Mutating an antibody Fv against a bacterial VOC domain-containing protein

The target, a bacterial VOC domain-containing protein: MPSFSHLELNVTDLDRSIDFYLSALSPLGFVLADSERGQYARLTNGRDAVLILCPVAEAYRDRPYHRKAVGLSHLAFGVESHERVDEMIAHLAQLGIPLLGEGKISSDYRRGYCTIAFEDPDRIMIEIVHHDPHYFAVLL

The starting Fv, numbered sequentially along each chain: VH: QVQLVQSGAEVKKPGASVKVSCKASGYTFTDYDIVWVRQAPGQGLEWMGDLDPDFGLIFYSENFKGRVTMTRDTSTSTVYMELSSLRSEDTAVYYCAREGPKGRALDHWGQGTLVTVSS VL: DIQMTQSPSSLSASVGDRVTITCQASQDIYKILSWYQQKPGKAPKLLIYYTDKLEDGVPSRFSGSGSGQDYTLTISSLQPEDFATYYCLQSTQHPLTFGQGTKLEIK

The predicted pose of the binder on its target:
């Protein structure tokens, strides 16, 4: 069945973003698959996700990311349970990464749906979300 | 013409709450974050938090943890900041400002709202 | 948290002088720094964004420079209306942090 293959992000400081994503997403199984200094880094959970980080081109460095500009609004990583979201909350707190808003958001009208959000070093919004296994079927 | 018009000065007693409004006009309200900044008498500027009026996403300063609530009403293009459990050291001018894509700078500011907390 | 340290905290200068105010960040802020002017009883006003970009309507005697941790606001020929307090702001990451301010007095 077709799915996402990978996502590539242009980042201001490659080494800073590598360190951030490896530490923030380690509970989700992300590790460094390969990299080339100053060129890119490829991160994977070894199963169904590849995240590629690239330094922004020099000619575009004075145009920092904004979630309301044409491009990426935010990026979401799905997890298997509410408990996994709770584990991520604790992990991010230990790293000193603040959550957006009041923290964990659960939806009673979407039973089994819960989410948290935080920012990466370029203020790209990252979401960790759990939803009921029937969520996609209900949307259809 | 971009304008941020804030509610008028308030005098409050310790332990009370205050809710300051900031009405935006002259631009698409949901396109820009609103940032709250305060300034105690004779002091510098202190960031309190910011709100994305489109998504309702909020970031609060740890210094106001549990005492500040920011809300918005998109139908009136208005943002609100409520500060509870007021203390005398909360006496300050409270500003709203617009954060835009140009360097994430605060390009337009409200006129300020003086909140005085005294017994 | 990123600390912003402004220097000097105050200074006096004469009309026509060249004035320089600095901000030092505790870590790289990737040039996402802005400068504000505040006159007594007034809201701050944006002067410079992204280190060296002049906001519309701001006189060309104002300029900015810097990179990494070190940033500078320059007024090339001081005017009487430049009496104010000046602040830098980093907005590369939360929490947003201002410098403590620089009070400029005209002799």
């Amino acid at each position: 069945m077709p799915s996402f293959s990978h996502l590539e992000l242009n980042v201001t400081d490659l080494d800073r973003s590598i360190d951030f994503y490896l530490s923030a997403l380690s509970p989700l199984g992300f590790v460094l698959a390969d990299s080339e200094r100053g060129q890119y880094a490829r991160l994977t959970n070894g199963r169904d996700a590849v995240l590629i980080l690239c330094p922004v081109a020099e000619a575009y460095r004075d145009r920092p990311y904004h979630r309301k500009a044409v491009g990426l609004s935010h990026l979401a990583f799905g997890v298997e349970s509410h408990e996994r979201v709770d584990e991520m909350i604790a992990h991010l707190a230990q790293l000193g990464i603040p959550l957006l808003g009041e923290g964990k958001i659960s939806s009673d009208y979407r039973r089994g749906y819960c989410t948290i959000a935080f920012e990466d070093p370029d203020r790209i919004m990252i979401e960790i979300v759990h939803h009921d296994p029937h969520y996609f079927a209900v949307l259809l | 013409q971009v304008q941020l018009v804030q509610s008028g000065a308030e005098v409050k007693k310790p332990g009370a709450s205050v809710k300051v409004s900031c009405k935006a006009s002259g631009y698409t309200f949901t396109d820009y974050d609103i940032v709250w900044v305060r300034q105690a008498p004779g002091q510098g500027l202190e960031w309190m938090g910011d709100l994305d009026p489109d998504f309702g996403l909020i970031f609060y300063s740890e210094n106001f943890k549990g005492r500040v609530t920011m809300t918005r009403d998109t139908s009136t293009s208005t943002v609100y900041m409520e500060l509870s459990s007021l203390r005398s050291e909360d006496t300050a001018v409270y500003y709203c400002a617009r954060e835009g894509p140009k360097g994430r700078a605060l390009d337009h500011w409200g006129q300020g709202t003086l909140v005085t907390v005294s017994s | 948290d990123i600390q912003m340290t402004q220097s000097p905290s105050s200074l006096s200068a004469s009309v026509g002088d060249r004035v320089t105010i600095t901000c030092q960040a505790s870590q790289d802020i990737y040039k996402i720094l802005s400068w504000y002017q505040q006159k007594p009883g007034k809201a701050p006003k944006l002067l410079i964004y992204y280190t060296d970009k002049l906001e519309d309507g701001v006189p060309s005697r104002f300029s900015g420079s810097g990179s990494g941790q070190d940033y500078t606001l320059t007024i090339s020929s001081l005017q009487p209306e430049d009496f104010a307090t000046y602040y830098c702001l980093q907005s590369t990451q939360h929490p947003l942090t201002f410098g403590q301010g620089t009070k400029l007095e005209i002799k």

All structures and effects on binding described here are computed predictions, with no measurement behind them.

The first candidate carries light Y30E and ranks far worse than the starting design, our initial template. In CDR-L1, light Tyr30 lies against the target's Thr12, Asp13 and Arg16 and hydrogen-bonds to Asp13. The glutamate version cannot be docked with confidence, but it plausibly suffers from losing the ring and placing a negative charge beside Asp13.

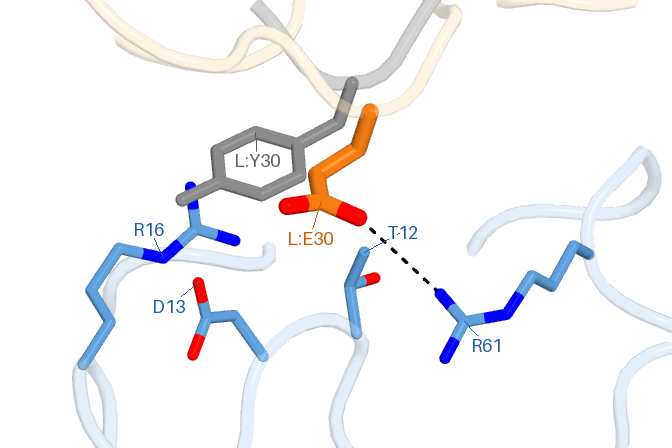
Light Y30E beside target Thr12, Asp13, Arg16 and Arg61, with the old side chain gray, the new one orange and target residues blue. Throughout, dashed lines are the polar contacts of just the one model drawn; the description keeps to bonds found in a majority of the models.

Heavy E99W with heavy P101N, both in CDR-H3, is expected to hurt badly. Heavy Glu99 forms a salt bridge with target Arg123, while heavy Pro101 only grazes target His66. No reliable binding mode emerges for the mutant. Trading the acid for a bulky indole could be responsible, as could loosening the loop by removing proline.

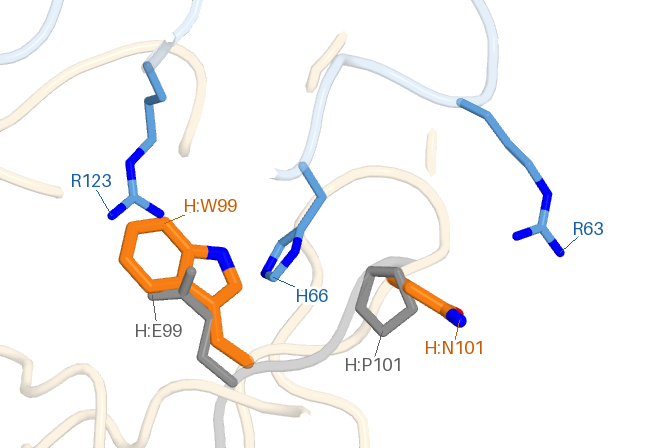
Heavy E99W and P101N near target Arg63, His66 and Arg123.

Combining light Y50M and light T92S gives a candidate that ranks better. In CDR-L2, light Tyr50 rests on target Asp62 and hydrogen-bonds to the backbone of Arg61. Methionine gives up that bond but reaches both Asp62 and Pro64, and light Ile32 also settles against Pro64. Light position 92 stays peripheral. Nonpolar packing on the proline may explain the gain, though the mutations are not separated. Both enter the template.

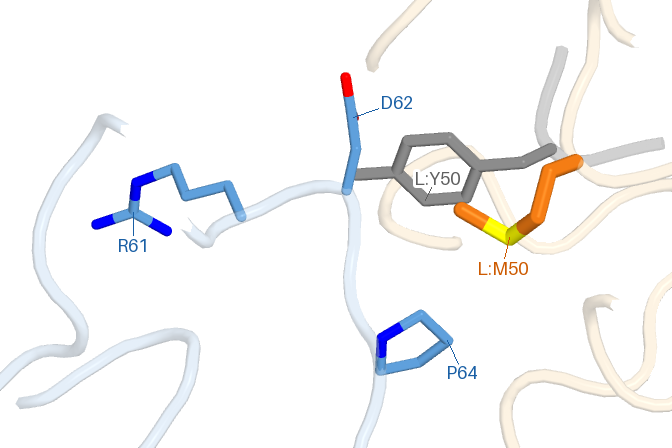
Light Y50M with target Arg61, Asp62 and Pro64.

Next comes heavy R104Y, which is expected to help. Heavy Arg104, in CDR-H3, hydrogen-bonds to the backbone of target Tyr65 and packs against His66 and Arg123, but its charge sits close to the target's Arg67 and Arg123. Tyrosine keeps the bond and the packing, presumably without the repulsion. Although light Ile32 eases away from target Pro64, this becomes the template.

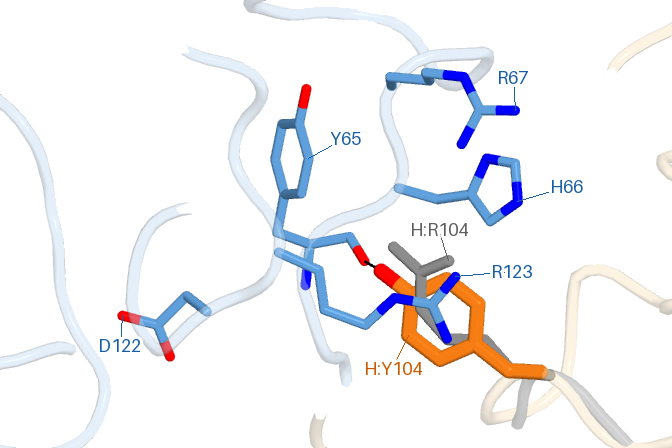
Heavy R104Y among target Tyr65, His66, Arg67, Asp122 and Arg123.

With heavy D54Y and heavy G103A, the ranking is essentially unchanged. Before and after, heavy position 54 only brushes target Lys68, and heavy position 103 only brushes target Pro64. The added bulk finds no real contact, and the template stays.

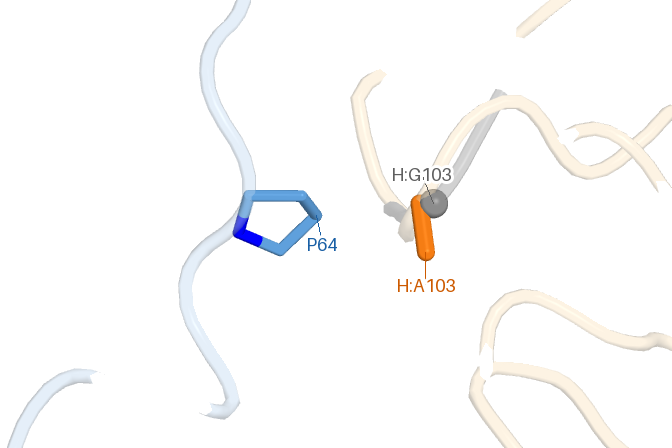
Heavy G103A next to target Pro64.

Heavy Y104F ranks worse. Phenylalanine still packs against target His66 and Arg123, but has no hydroxyl to offer the Tyr65 backbone. Since that is the only chemical difference, the hydrogen bond seems to matter, and tyrosine is retained.

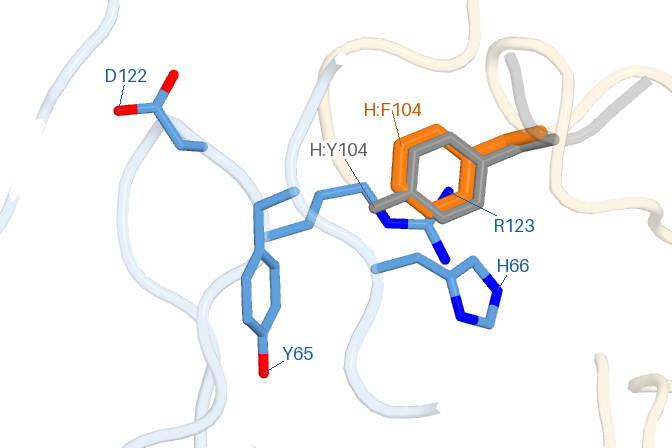
Heavy Y104F with target Tyr65, His66, Asp122 and Arg123.

On its own, heavy D50S makes no appreciable difference. Neither aspartate nor serine at this CDR-H2 position holds a lasting contact with the target, and the mutation is not adopted.

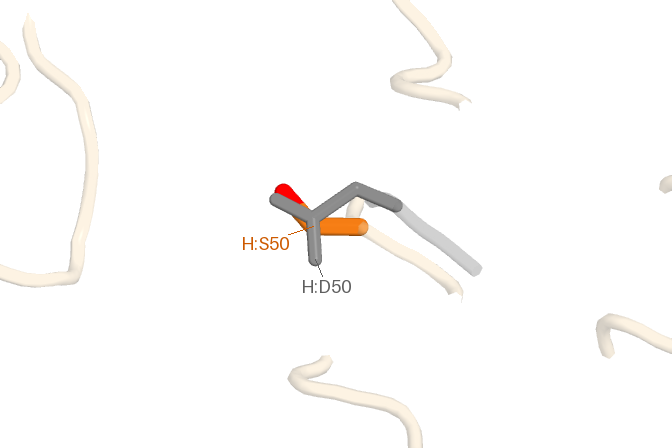
Heavy D50S, with no target residue near enough to draw.

Pairing heavy G103S with light Y30F is expected to hurt. Heavy Ser103, like the glycine, scarcely reaches target Pro64. Light Phe30 keeps the packing on target Thr12, Asp13 and Arg16 but loses the hydrogen bond to Asp13. Either that loss or a change in CDR-H3 flexibility could account for the result.

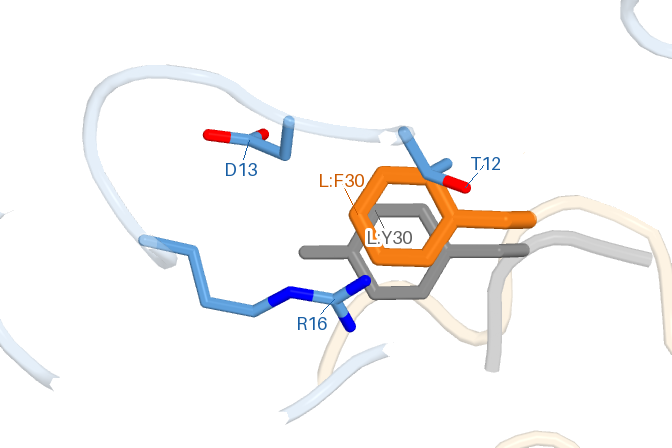
Light Y30F against target Thr12, Asp13 and Arg16.

The candidate with heavy Y104V ranks far worse. It yields no trustworthy complex, so valine's contacts are unknown. A short, branched side chain probably can neither cover target His66 and Arg123 nor replace tyrosine's bond to the Tyr65 backbone.

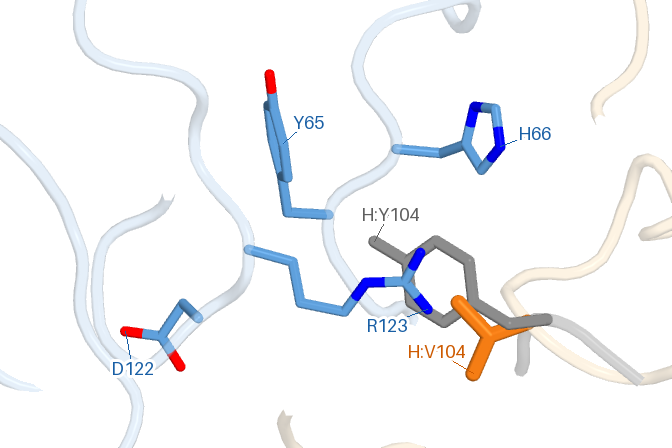
Heavy Y104V near target Tyr65, His66, Asp122 and Arg123.

Heavy D33E plus light L96E ranks about level with the template. In CDR-H1, heavy Asp33 bridges target Arg67 and Lys68; glutamate keeps Arg67 and hydrogen-bonds to His66, while heavy Asp54 picks up Lys68. Light Glu96 forms a salt bridge with target Arg123, which the leucine hardly reached, and light His94 bonds to that arginine too. However, heavy Asp52 loses its packing on target Arg67, and heavy Phe59 its packing on target Glu119. Gains and losses may cancel, and neither mutation is kept.

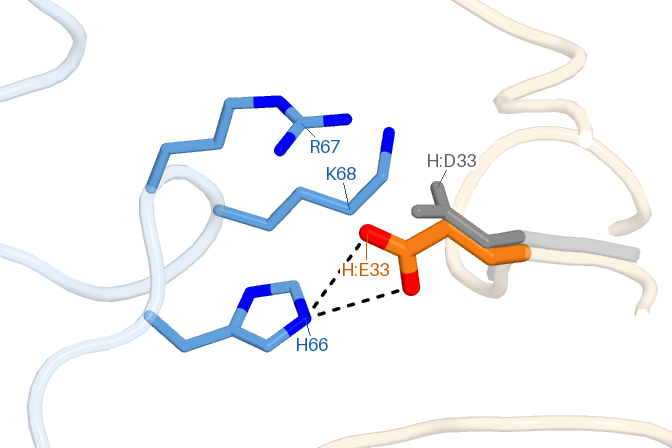
Heavy D33E with target His66, Arg67 and Lys68.

For heavy F59M with light I32F, the ranking is far worse. In CDR-H2, heavy Phe59 lies on target Leu100 and Glu119, whereas methionine lies on Pro98 and Leu100. Light Phe32 packs against target Pro64, which isoleucine only skims in this template. These modest shifts do not explain so large a drop.

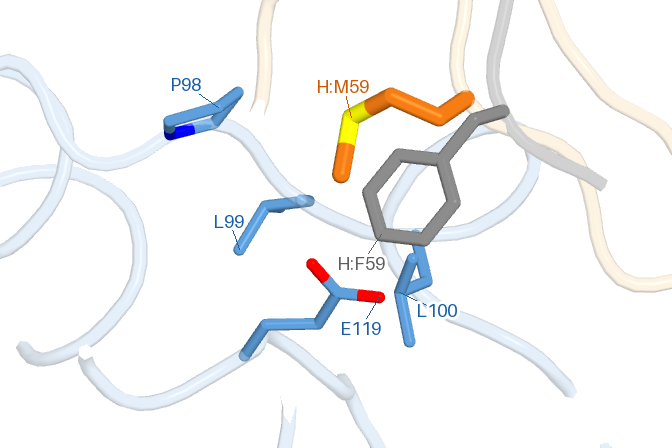
Heavy F59M near target Pro98, Leu99, Leu100 and Glu119.

Together, heavy D31Q and heavy E99Y are expected to hurt. Heavy position 31 stays at the fringe of target Lys68. Heavy Tyr99 replaces the salt bridge to target Arg123 with a hydrogen bond, and heavy Asp50 now pairs with that arginine. This apparently fails to compensate: both candidates lacking heavy Glu99 rank lower, although each carries a second mutation.

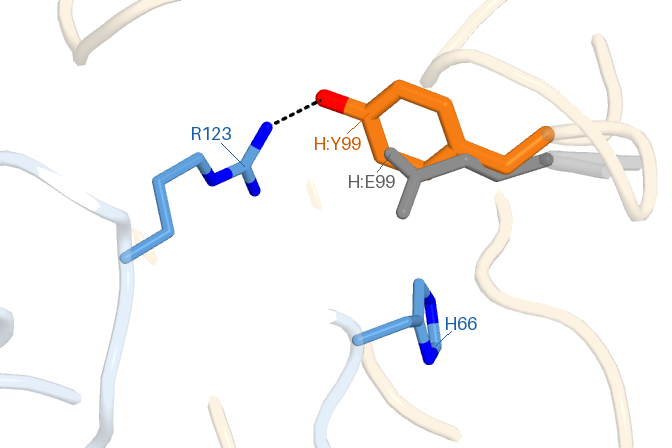
Heavy E99Y with target His66 and Arg123.

Heavy D50S returns alongside heavy F59P, and the pair ranks better. Heavy Ser50 still makes no persistent contact, and heavy Pro59 keeps target Leu100 while releasing Glu119. Heavy Tyr60, in the framework, gains a hydrogen bond to target Glu102, and light Gln93 packs on target Pro121, though heavy Asp33 loses its bridge to target Lys68. Since D50S alone was neutral, the proline likely matters, perhaps by letting its neighbors seat differently. Both mutations join the template.

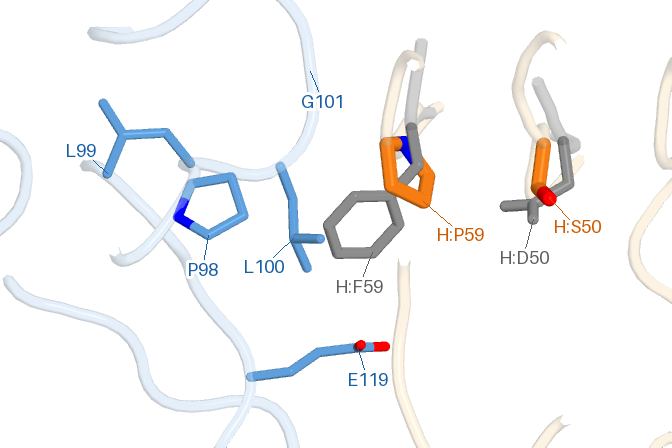
Heavy F59P and D50S, with target Pro98, Leu99, Leu100, Gly101 and Glu119.

A candidate with heavy T30Y and light Y30F ranks much the same as the template, which stays. Heavy position 30 bonds to target Lys68 through the backbone, so tyrosine preserves the link, and heavy Asp33 regains its bridge to that lysine. Light Phe30 again keeps its packing but lacks the bond to target Asp13. That bond is therefore either dispensable here or offset by the other changes.

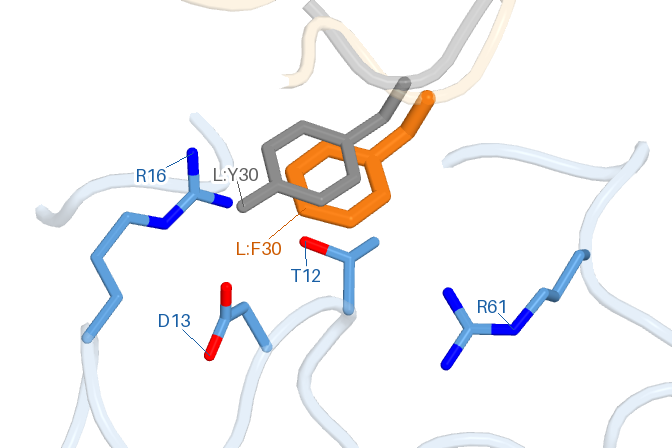
Light Y30F beside target Thr12, Asp13, Arg16 and Arg61.

Reverting two positions with heavy P59F and light M50Y is expected to hurt. Heavy Phe59 spreads over target Pro98, Leu100 and Glu119, light Tyr50 trades target Pro64 for the Arg61 backbone, and heavy Asp33 recovers target Lys68. But heavy Tyr60 loses target Glu102, light Gln93 leaves target Pro121, and heavy Asp52 no longer packs on target Arg67. The broader footprint of phenylalanine may cost its neighbors their contacts, though the reversions are not tested apart.

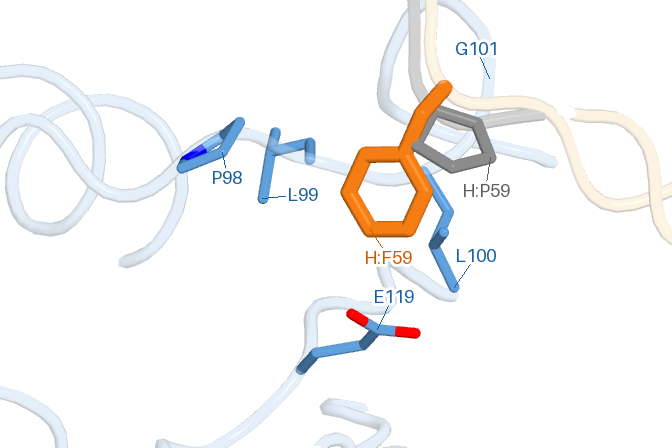
Heavy P59F with target Pro98, Leu99, Leu100, Gly101 and Glu119.

The best design thus carries heavy D50S, F59P and R104Y with light Y50M and T92S. It ranks far better than the start, and its interface is predicted with moderate confidence.

Its sequence: VH: QVQLVQSGAEVKKPGASVKVSCKASGYTFTDYDIVWVRQAPGQGLEWMGSLDPDFGLIPYSENFKGRVTMTRDTSTSTVYMELSSLRSEDTAVYYCAREGPKGYALDHWGQGTLVTVSS VL: DIQMTQSPSSLSASVGDRVTITCQASQDIYKILSWYQQKPGKAPKLLIYMTDKLEDGVPSRFSGSGSGQDYTLTISSLQPEDFATYYCLQSSQHPLTFGQGTKLEIK

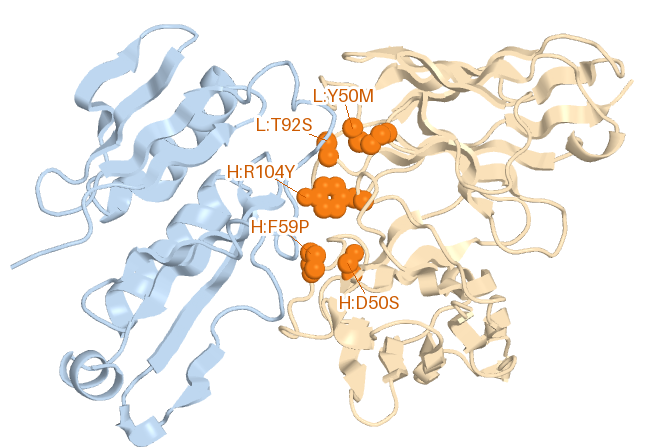
The final complex, with the target pale blue, the binder pale orange and side chains that differ from the start as orange spheres.

The predictions favor a binder that meets the target's basic patch with acids: heavy Asp33 and Asp52 at Arg67 and Lys68, and heavy Glu99 at Arg123. Beside them, heavy position 104 does best as tyrosine, with its ring on target His66 and Arg123 and its hydroxyl available to the Tyr65 backbone. Light position 30 appears to want an aromatic ring over target Thr12, Asp13 and Arg16.

Nonpolar contacts come from light Met50 and Ile32 at target Pro64, and heavy Leu57 and Pro59 at target Leu100. The final model also holds backbone bonds from heavy Thr30, heavy Ile58 and light Ser91 to target Lys68, Gly101 and Arg123, respectively, along with bonds from heavy Tyr60 to target Glu102 and light His94 to target Glu119.

The predictions argue against glutamate at light 30, against arginine, phenylalanine or especially valine at heavy 104, and, less firmly, against aromatics at heavy 99 or heavy Met59 combined with light Phe32. Extra salt bridges or bulk at the rim bring no predicted gain in the combinations tried.